User: The target is a polymerase nucleotidyl transferase domain-containing protein from an unclassified Limnothrix.

Target sequence: MPPLPFDVDRLITLCQAHHVCKIGLFGSMARGEATDNSDIDLVVTFDRPTSLLACIALEQALAAALDRPVDLLTEGAISPYLRNDILSELKIIYDANQDSQKLDFVNHEKIQ

Starting nanobody, numbered sequentially: EVQLVESGGGLVQAGGSLRLSCVASGITIENDYMAWYRQPPGNERDWVATIRGDTTNYADSVKGRFTVSRDNAKNTLYLQMNSLEPEDTATYYCWDSRYQIWGQGTLVTVSS

Co-folded model of the target and the binder:
């Protein structure tokens, strides 16, 4: 995966503070097609029940911190029409369950 | 459409055992980050146990007495509860992180 045009460590740190345990990147940035105007498209997993309002708050905090729009989804929020496409291109950039891979930029974990 | 349904609750004497089941429909729970929570009468919903892959974690109050497990073939999460105490009386809820959904709950009453 080519270098990403945003501060990945800052993304991971903010997400961790909001109880995110897994971060997947999709869209143009996952496909290596990002431009200066590309949004950050994320699928996240929380380690505890999280309200819609809390999800929106994290999305807004990420957009502010990374100075570009962020689209933050849980897997359950993905449109059924787009699910297979999004999951097939998903690139895991953080997974708390991975001992030696934490903070690694690119993961090739397959979706089971 | 997408549901978690708990069962197996009931009235049991202190020192007894129960096994709770959480059957998922409309989704496949294999490898999901899932948890059991409980809500004692008049209190907040408390975390009980979590399973992610092969890793399990337990609240201190239930450690050694409760076991969370998953049967992927039956799309079912279990909570085996042994050495039950009156303070274990609560409505027990199953939760799935990926879809951010709860079951309806199953009541466990432990009498002295």
């Amino acid at each position: 995966m080519p270098p990403l045009p945003f501060d990945v460590d800052r993304l991971i740190t903010l997400c961790q503070a909001h109880h995110v345990c897994k971060i997947g990147l999709f869209g143009s940035m996952a496909r290596g097609e990002a431009t200066d105007n590309s949004d950050i498209d994320l699928v996240v997993t929380f380690d505890r029940p999280t309200s819609l309002l809390a999800c929106i708050a994290l999305e807004q905090a990420l957009a502010a911190a990374l100075d570009r729009p962020v689209d933050l989804l849980t897997e359950g929020a993905i449109s059924p029409y787009l699910r297979n496409d999004i999951l097939s291109e998903l690139k895991i950039i953080y997974d708390a369950n991975q001992d030696s891979q934490k903070l690694d930029f690119v993961n090739h974990e397959k979706i089971q | 459409e997408v549901q978690l349904v708990e069962s197996g609750g009931g009235l049991v004497q202190a020192g007894g055992s129960l096994r709770l089941s959480c059957v998922a429909s409309g989704i496949t729970i294999e490898n999901d980050y899932m948890a059991w929570y409980r809500q004692p009468p008049g209190n907040e919903r408390d975390w009980v146990a979590t399973i992610r892959g092969d890793t399990t974690n337990y609240a201190d109050s239930v450690k050694g007495r409760f076991t969370v497990s998953r049967d992927n073939a039956k799309n079912t999460l279990y909570l085996q509860m042994n050495s039950l105490e009156p303070e274990d009386t609560a409505t027990y809820y199953c939760w799935d992180s990926r879809y951010q959904i709860w079951g309806q709950g199953t009541l466990v009453t432990v009498s002295s």

Advisor: All structures and outcomes here reflect a model's prediction of the interface, not laboratory measurements.

User: The first round mutates the binder's Gln100 to Ser, in CDR3. What happens?

Advisor: It is predicted to weaken binding. Gln100 hydrogen-bonds to the backbone of the target's Thr50, whereas the serine variant cannot be placed reliably. Serine is also polar, but probably too short to reach.

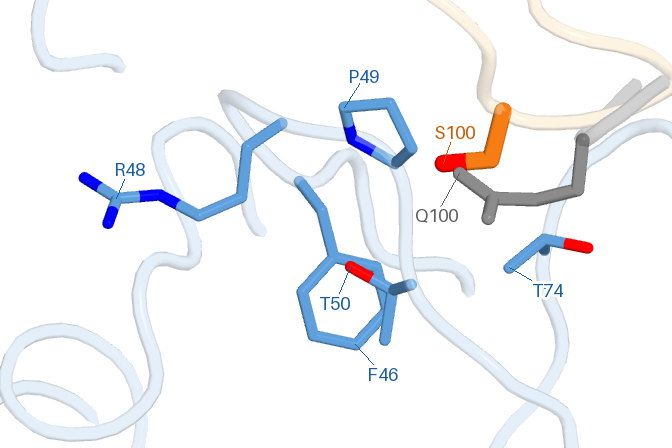
Gln100 to Ser near target Pro49 and Thr50, with the old side chain gray, the new one orange and target residues blue. Each close-up shows one of several predicted models, with close polar atoms joined by dashes; the text goes by what most predictions agree on, which may be fewer bonds.

User: What about Ser97 to Gly with Tyr99 to Val, both in CDR3?

Advisor: The pair ranks lower. Ser97 hydrogen-bonds to the backbone of target Phe46, and Tyr99 rests against target Gly76. The mutations remove a hydroxyl and a broad ring, and the binding mode becomes uncertain. Either could be responsible.

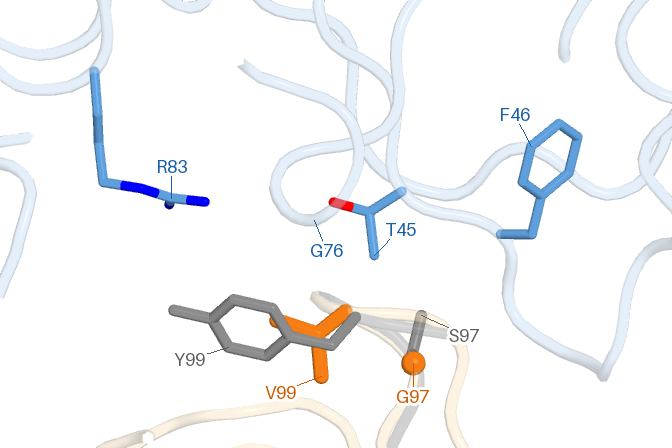
Ser97 to Gly and Tyr99 to Val, laid onto the earlier pose near target Phe46 and Gly76.

User: And Tyr33 to Leu, in CDR1?

Advisor: The modelled interaction gets much stronger. Tyrosine lies against the target's Cys21 and Asp47; leucine keeps Asp47 and trades Cys21 for Thr45 as the binder shifts. A smaller, nonpolar side chain may sit more comfortably against this strand and the adjoining loop. Leu33 enters the running best.

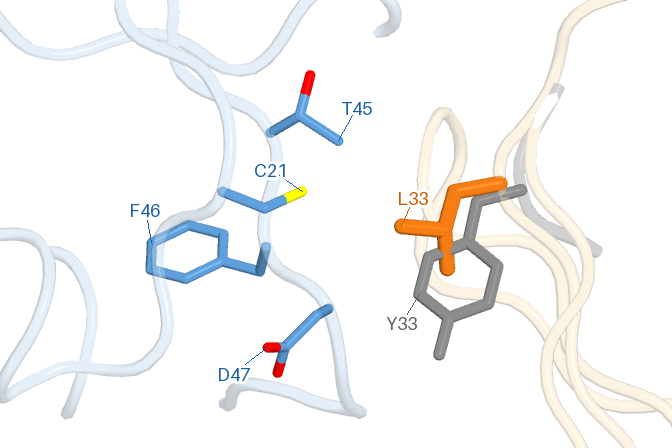
Tyr33 to Leu beside target Cys21, Thr45 and Asp47.

User: How does Tyr58 to Ser, in CDR2, fare?

Advisor: It ranks about the same. Neither residue makes lasting contact with the target, so the ring appears to contribute little. The running best keeps Tyr58.

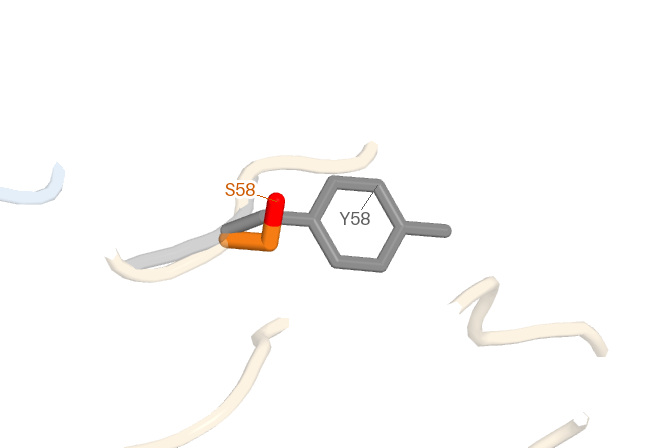
Tyr58 to Ser, with no target residue near enough to draw.

User: Suppose Leu33 to Tyr is combined with Arg98 to Ala, in CDR3?

Advisor: That underperforms the running best in silico. Tyr33 returns to target Cys21 and gives up Thr45. Ala98 retains the backbone-to-backbone hydrogen bond with target Gly76, but loses arginine's packing and salt bridge with target Glu75. This round alone cannot separate the two effects.

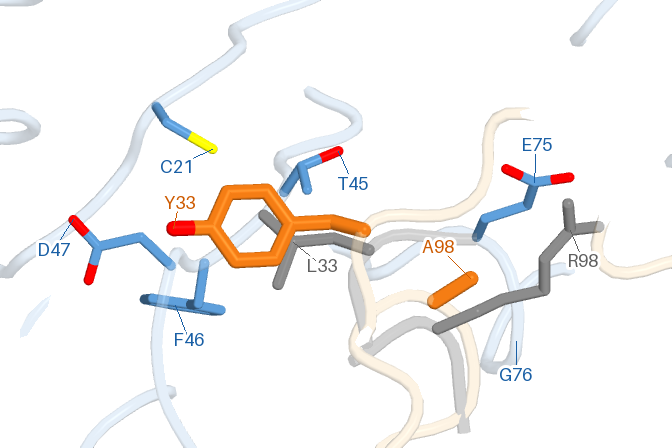
Leu33 to Tyr and Arg98 to Ala near target Cys21, Thr45, Asp47, Glu75 and Gly76.

User: What does Arg98 to Ala do by itself?

Advisor: It is computed to be favorable, and joins the running best. Arginine pairs with target Glu75 but also sits near the target's positively charged Arg83. Alanine removes both interactions and keeps the Gly76 bond, and in a shifted pose its backbone also bonds to target Thr74. Less repulsion and a better backbone fit may outweigh the lost salt bridge, even though the binder's Asp32 now approaches the like-charged Glu75. This points to Tyr33 as the previous round's liability.

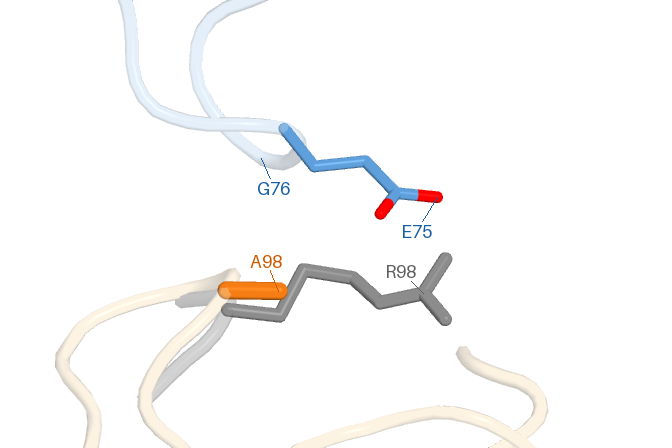
Arg98 to Ala beside target Glu75 and Gly76.

User: What about Asn57 to Asp, in CDR2, with Ser97 to Gly?

Advisor: Together they rank far lower. Asn57 has no persistent partner, while Asp57 touches target Val106 in an altered pose. Gly97 loses the bond to target Phe46, and Ala98 loses its bond to target Thr74. Those losses could explain the drop, as could placing a charge against a nonpolar valine.

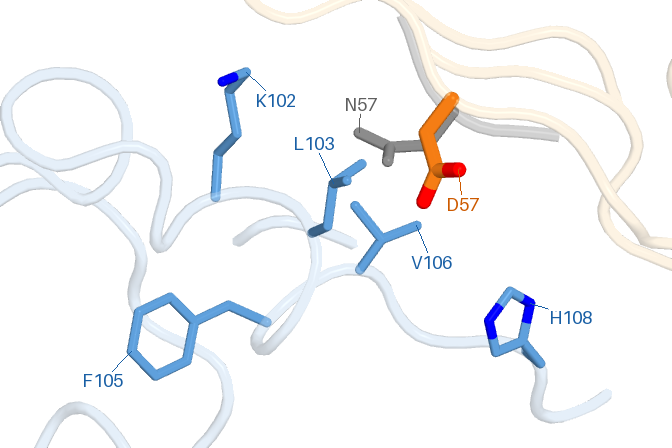
Asn57 to Asp near target Lys102, Phe105 and Val106.

User: And Leu33 to His with Ala98 to Tyr?

Advisor: This is predicted to weaken binding sharply. Leu33 nestles against target Thr45 and Asp47, and Ala98 makes backbone bonds to target Thr74 and Gly76, but the variant has no dependable placement. Rings may crowd sites that suit smaller residues, though neither mutation is isolated.

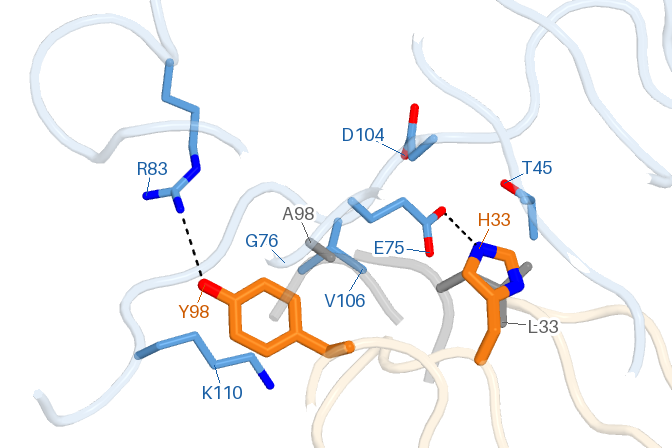
Leu33 to His and Ala98 to Tyr near target Thr45, Glu75, Gly76 and Arg83.

User: What comes of Tyr99 to Met?

Advisor: The modelled interaction is essentially unchanged. Methionine covers target Gly76 as tyrosine does and also reaches target Ile111, but the binder moves and Ala98 loses its bond to target Thr74. Gain and loss may cancel. Tyr99 stays, although a ring seems optional here.

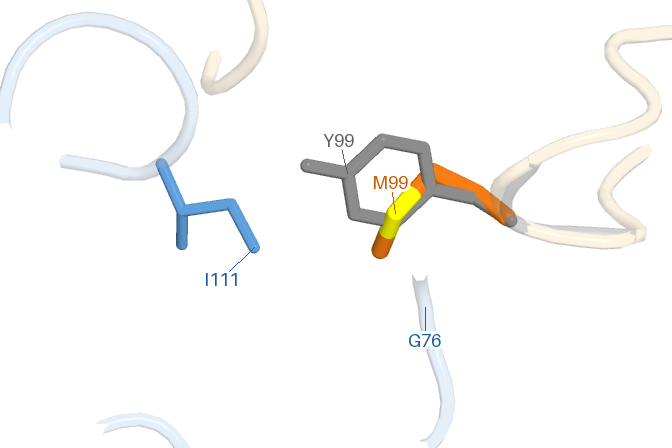
Tyr99 to Met near target Gly76 and Ile111, with the old binder laid onto the new pose.

User: How about Trp95 to Asp with Gln100 to Met, both in CDR3?

Advisor: They are computed to be highly unfavorable, and no clear binding mode emerges. Trp95 spans the target's Asp47, Arg48 and Pro49; aspartate would replace that broad surface with a small negative group near Asp47. Methionine also lacks the amide with which Gln100 bonds to target Thr50. Both changes could contribute.

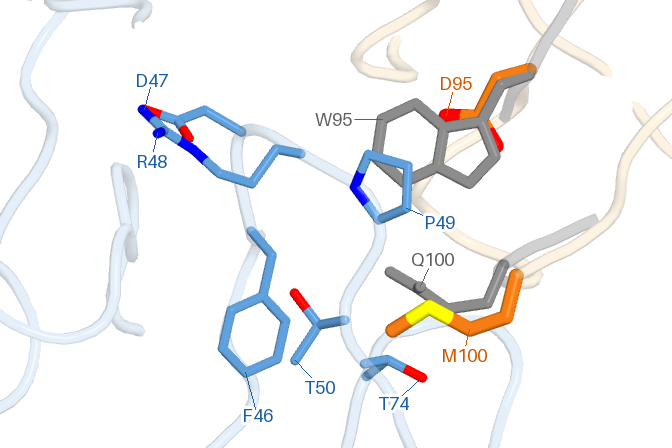
Trp95 to Asp and Gln100 to Met, laid onto the earlier pose near target Asp47, Arg48, Pro49 and Thr50.

User: What about Thr55 to Ile, in CDR2, with Ser97 to Pro?

Advisor: The variant underperforms by a wide margin in silico. Thr55 only grazes target Asn97, while the binder's Ser97 bonds to target Phe46. With both replaced, the complex is poorly defined. Proline lacks the hydroxyl and constrains the loop, making it a plausible cause, but isoleucine's role is unresolved.

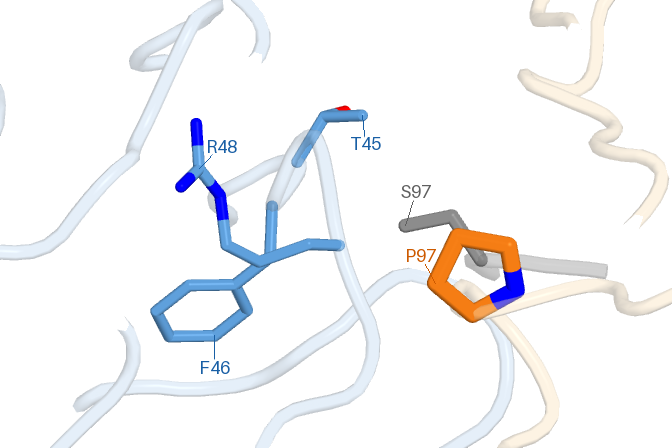
Ser97 to Pro, laid onto the earlier pose near target Thr45, Phe46 and Arg48.

User: And Asn57 to Leu alone?

Advisor: It ranks far lower, with no trustworthy pose. Asn57 has no steady target contact to lose, so the contacts do not explain this result.

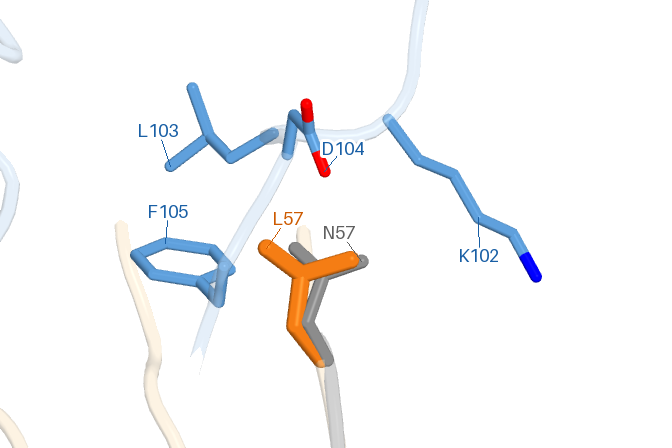
Asn57 to Leu, laid onto the earlier pose near target Lys102, Leu103, Asp104 and Phe105.

User: What happens with Arg52 to Gln, in CDR2?

Advisor: It is computed to be roughly neutral. Arginine touches the target's Lys22 and Asn97 and forms a salt bridge with its Asp95, but shares Lys22's positive charge. Glutamine drops both charge interactions, while touching and hydrogen-bonding to Asn97. The pose moves, and the binder's Asp32 gains a salt bridge with target Lys110. These exchanges appear to balance, and Arg52 stays.

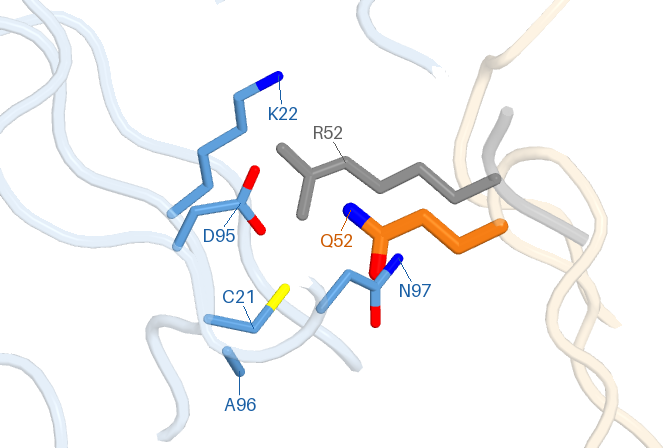
Arg52 to Gln near target Lys22, Asp95 and Asn97.

User: What about the binder's Thr50 to Asn, in CDR2, with Gln100 to Leu?

Advisor: The modelled interaction gets weaker. Binder position 50 makes no stable contact with either residue. Leu100 leans on target Thr74 in a shifted pose, replacing glutamine's bond to the backbone of target Thr50. Nonpolar contact may be a poor substitute for that bond, although an indirect effect of Asn50 remains possible.

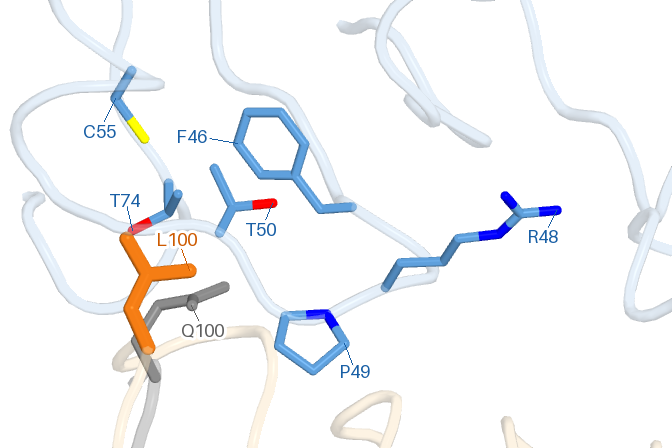
Gln100 to Leu near target Pro49, Thr50 and Thr74.

User: And Arg52 to Asn with Asn57 to Lys?

Advisor: The pair is predicted to strengthen binding, and both enter the running best. Position 52 gives up the salt bridge with target Asp95 and the contact and repulsion with target Lys22. The backbone of Asn52 now hydrogen-bonds to target Asn97, and the binder's Thr55 gains a bond to the same residue. Lys57, like the asparagine it replaces, has no regular partner. A compact, uncharged residue at 52 may help CDR2 settle around Asn97, but the credit cannot be divided between the mutations.

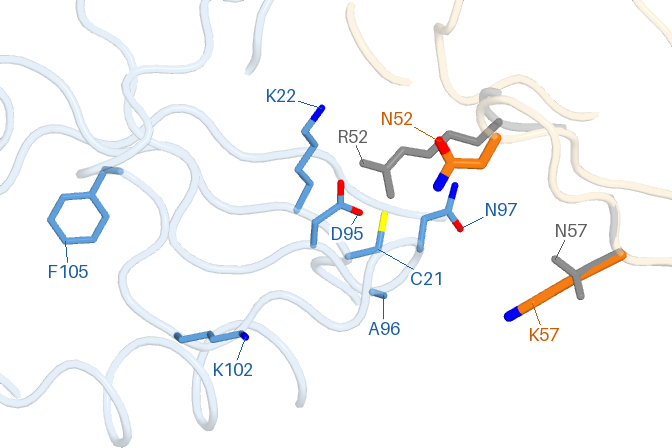
Arg52 to Asn and Asn57 to Lys near target Lys22, Asp95, Asn97 and Lys102.

User: What does Asn52 to Leu do?

Advisor: It ranks far lower. Leucine still touches target Asn97, but the binder shifts and the backbone hydrogen bond disappears. Since leucine resembles asparagine in size, and arginine and glutamine are also accommodated here, the site probably prefers a polar side chain.

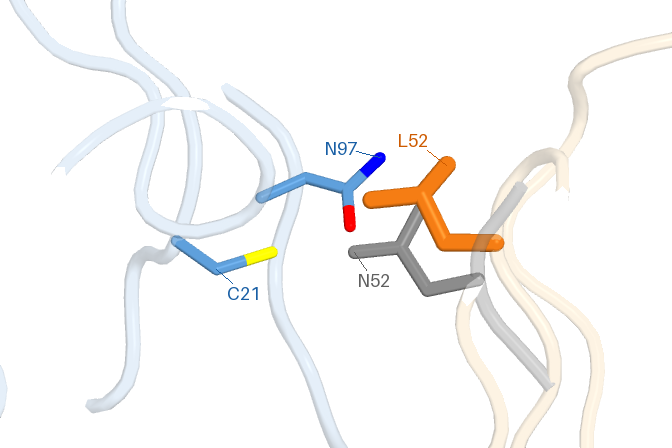
Asn52 to Leu near target Cys21 and Asn97.

User: Which design comes out best overall?

Advisor: The one carrying Tyr33 to Leu, Arg52 to Asn, Asn57 to Lys and Arg98 to Ala. It ranks far higher than the start, and its interface is predicted with confidence.

Final sequence: EVQLVESGGGLVQAGGSLRLSCVASGITIENDLMAWYRQPPGNERDWVATINGDTTKYADSVKGRFTVSRDNAKNTLYLQMNSLEPEDTATYYCWDSAYQIWGQGTLVTVSS

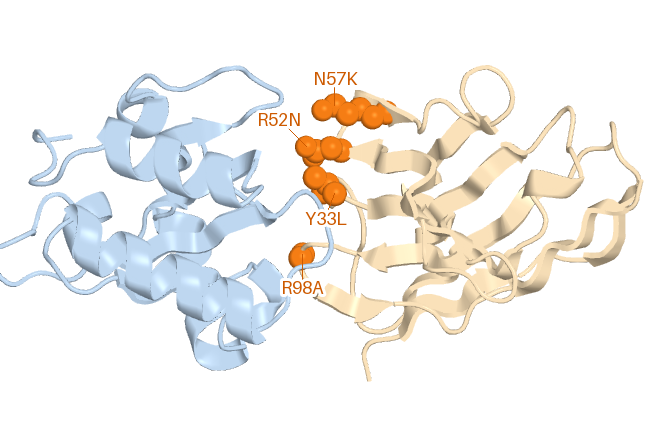
The final complex, with the target pale blue, the binder pale orange and side chains that differ from the start as orange spheres.

User: What does this target want from a binder?

Advisor: The predictions favor aromatic cover over the target's Asp47 to Pro49 loop. The binder's Trp95 spans it, while framework residues Tyr37 and Trp102, neither of them varied, rest on Pro49. On either side, Ser97 and Gln100 hydrogen-bond to the backbones of target Phe46 and Thr50. Every variant replacing Trp95, Ser97 or Gln100 ranks lower, though only Gln100 is changed alone.

Against target Thr45 and Asp47, the predictions prefer leucine to tyrosine at binder position 33. At 98 they favor a small residue, with alanine touching target Glu75 and keeping the backbone bond to Gly76. Position 99 covers that glycine about equally well with tyrosine or methionine. Around target Asn97, they favor polar partners, Asn52 and Thr55, with Lys57 carried alongside.

They argue against leucine at 52 or 57, a short serine at 100, and arginine at 98, whose salt bridge comes with a like charge nearby. Overall, they favor close packing and backbone hydrogen bonds over such mixed charge interactions.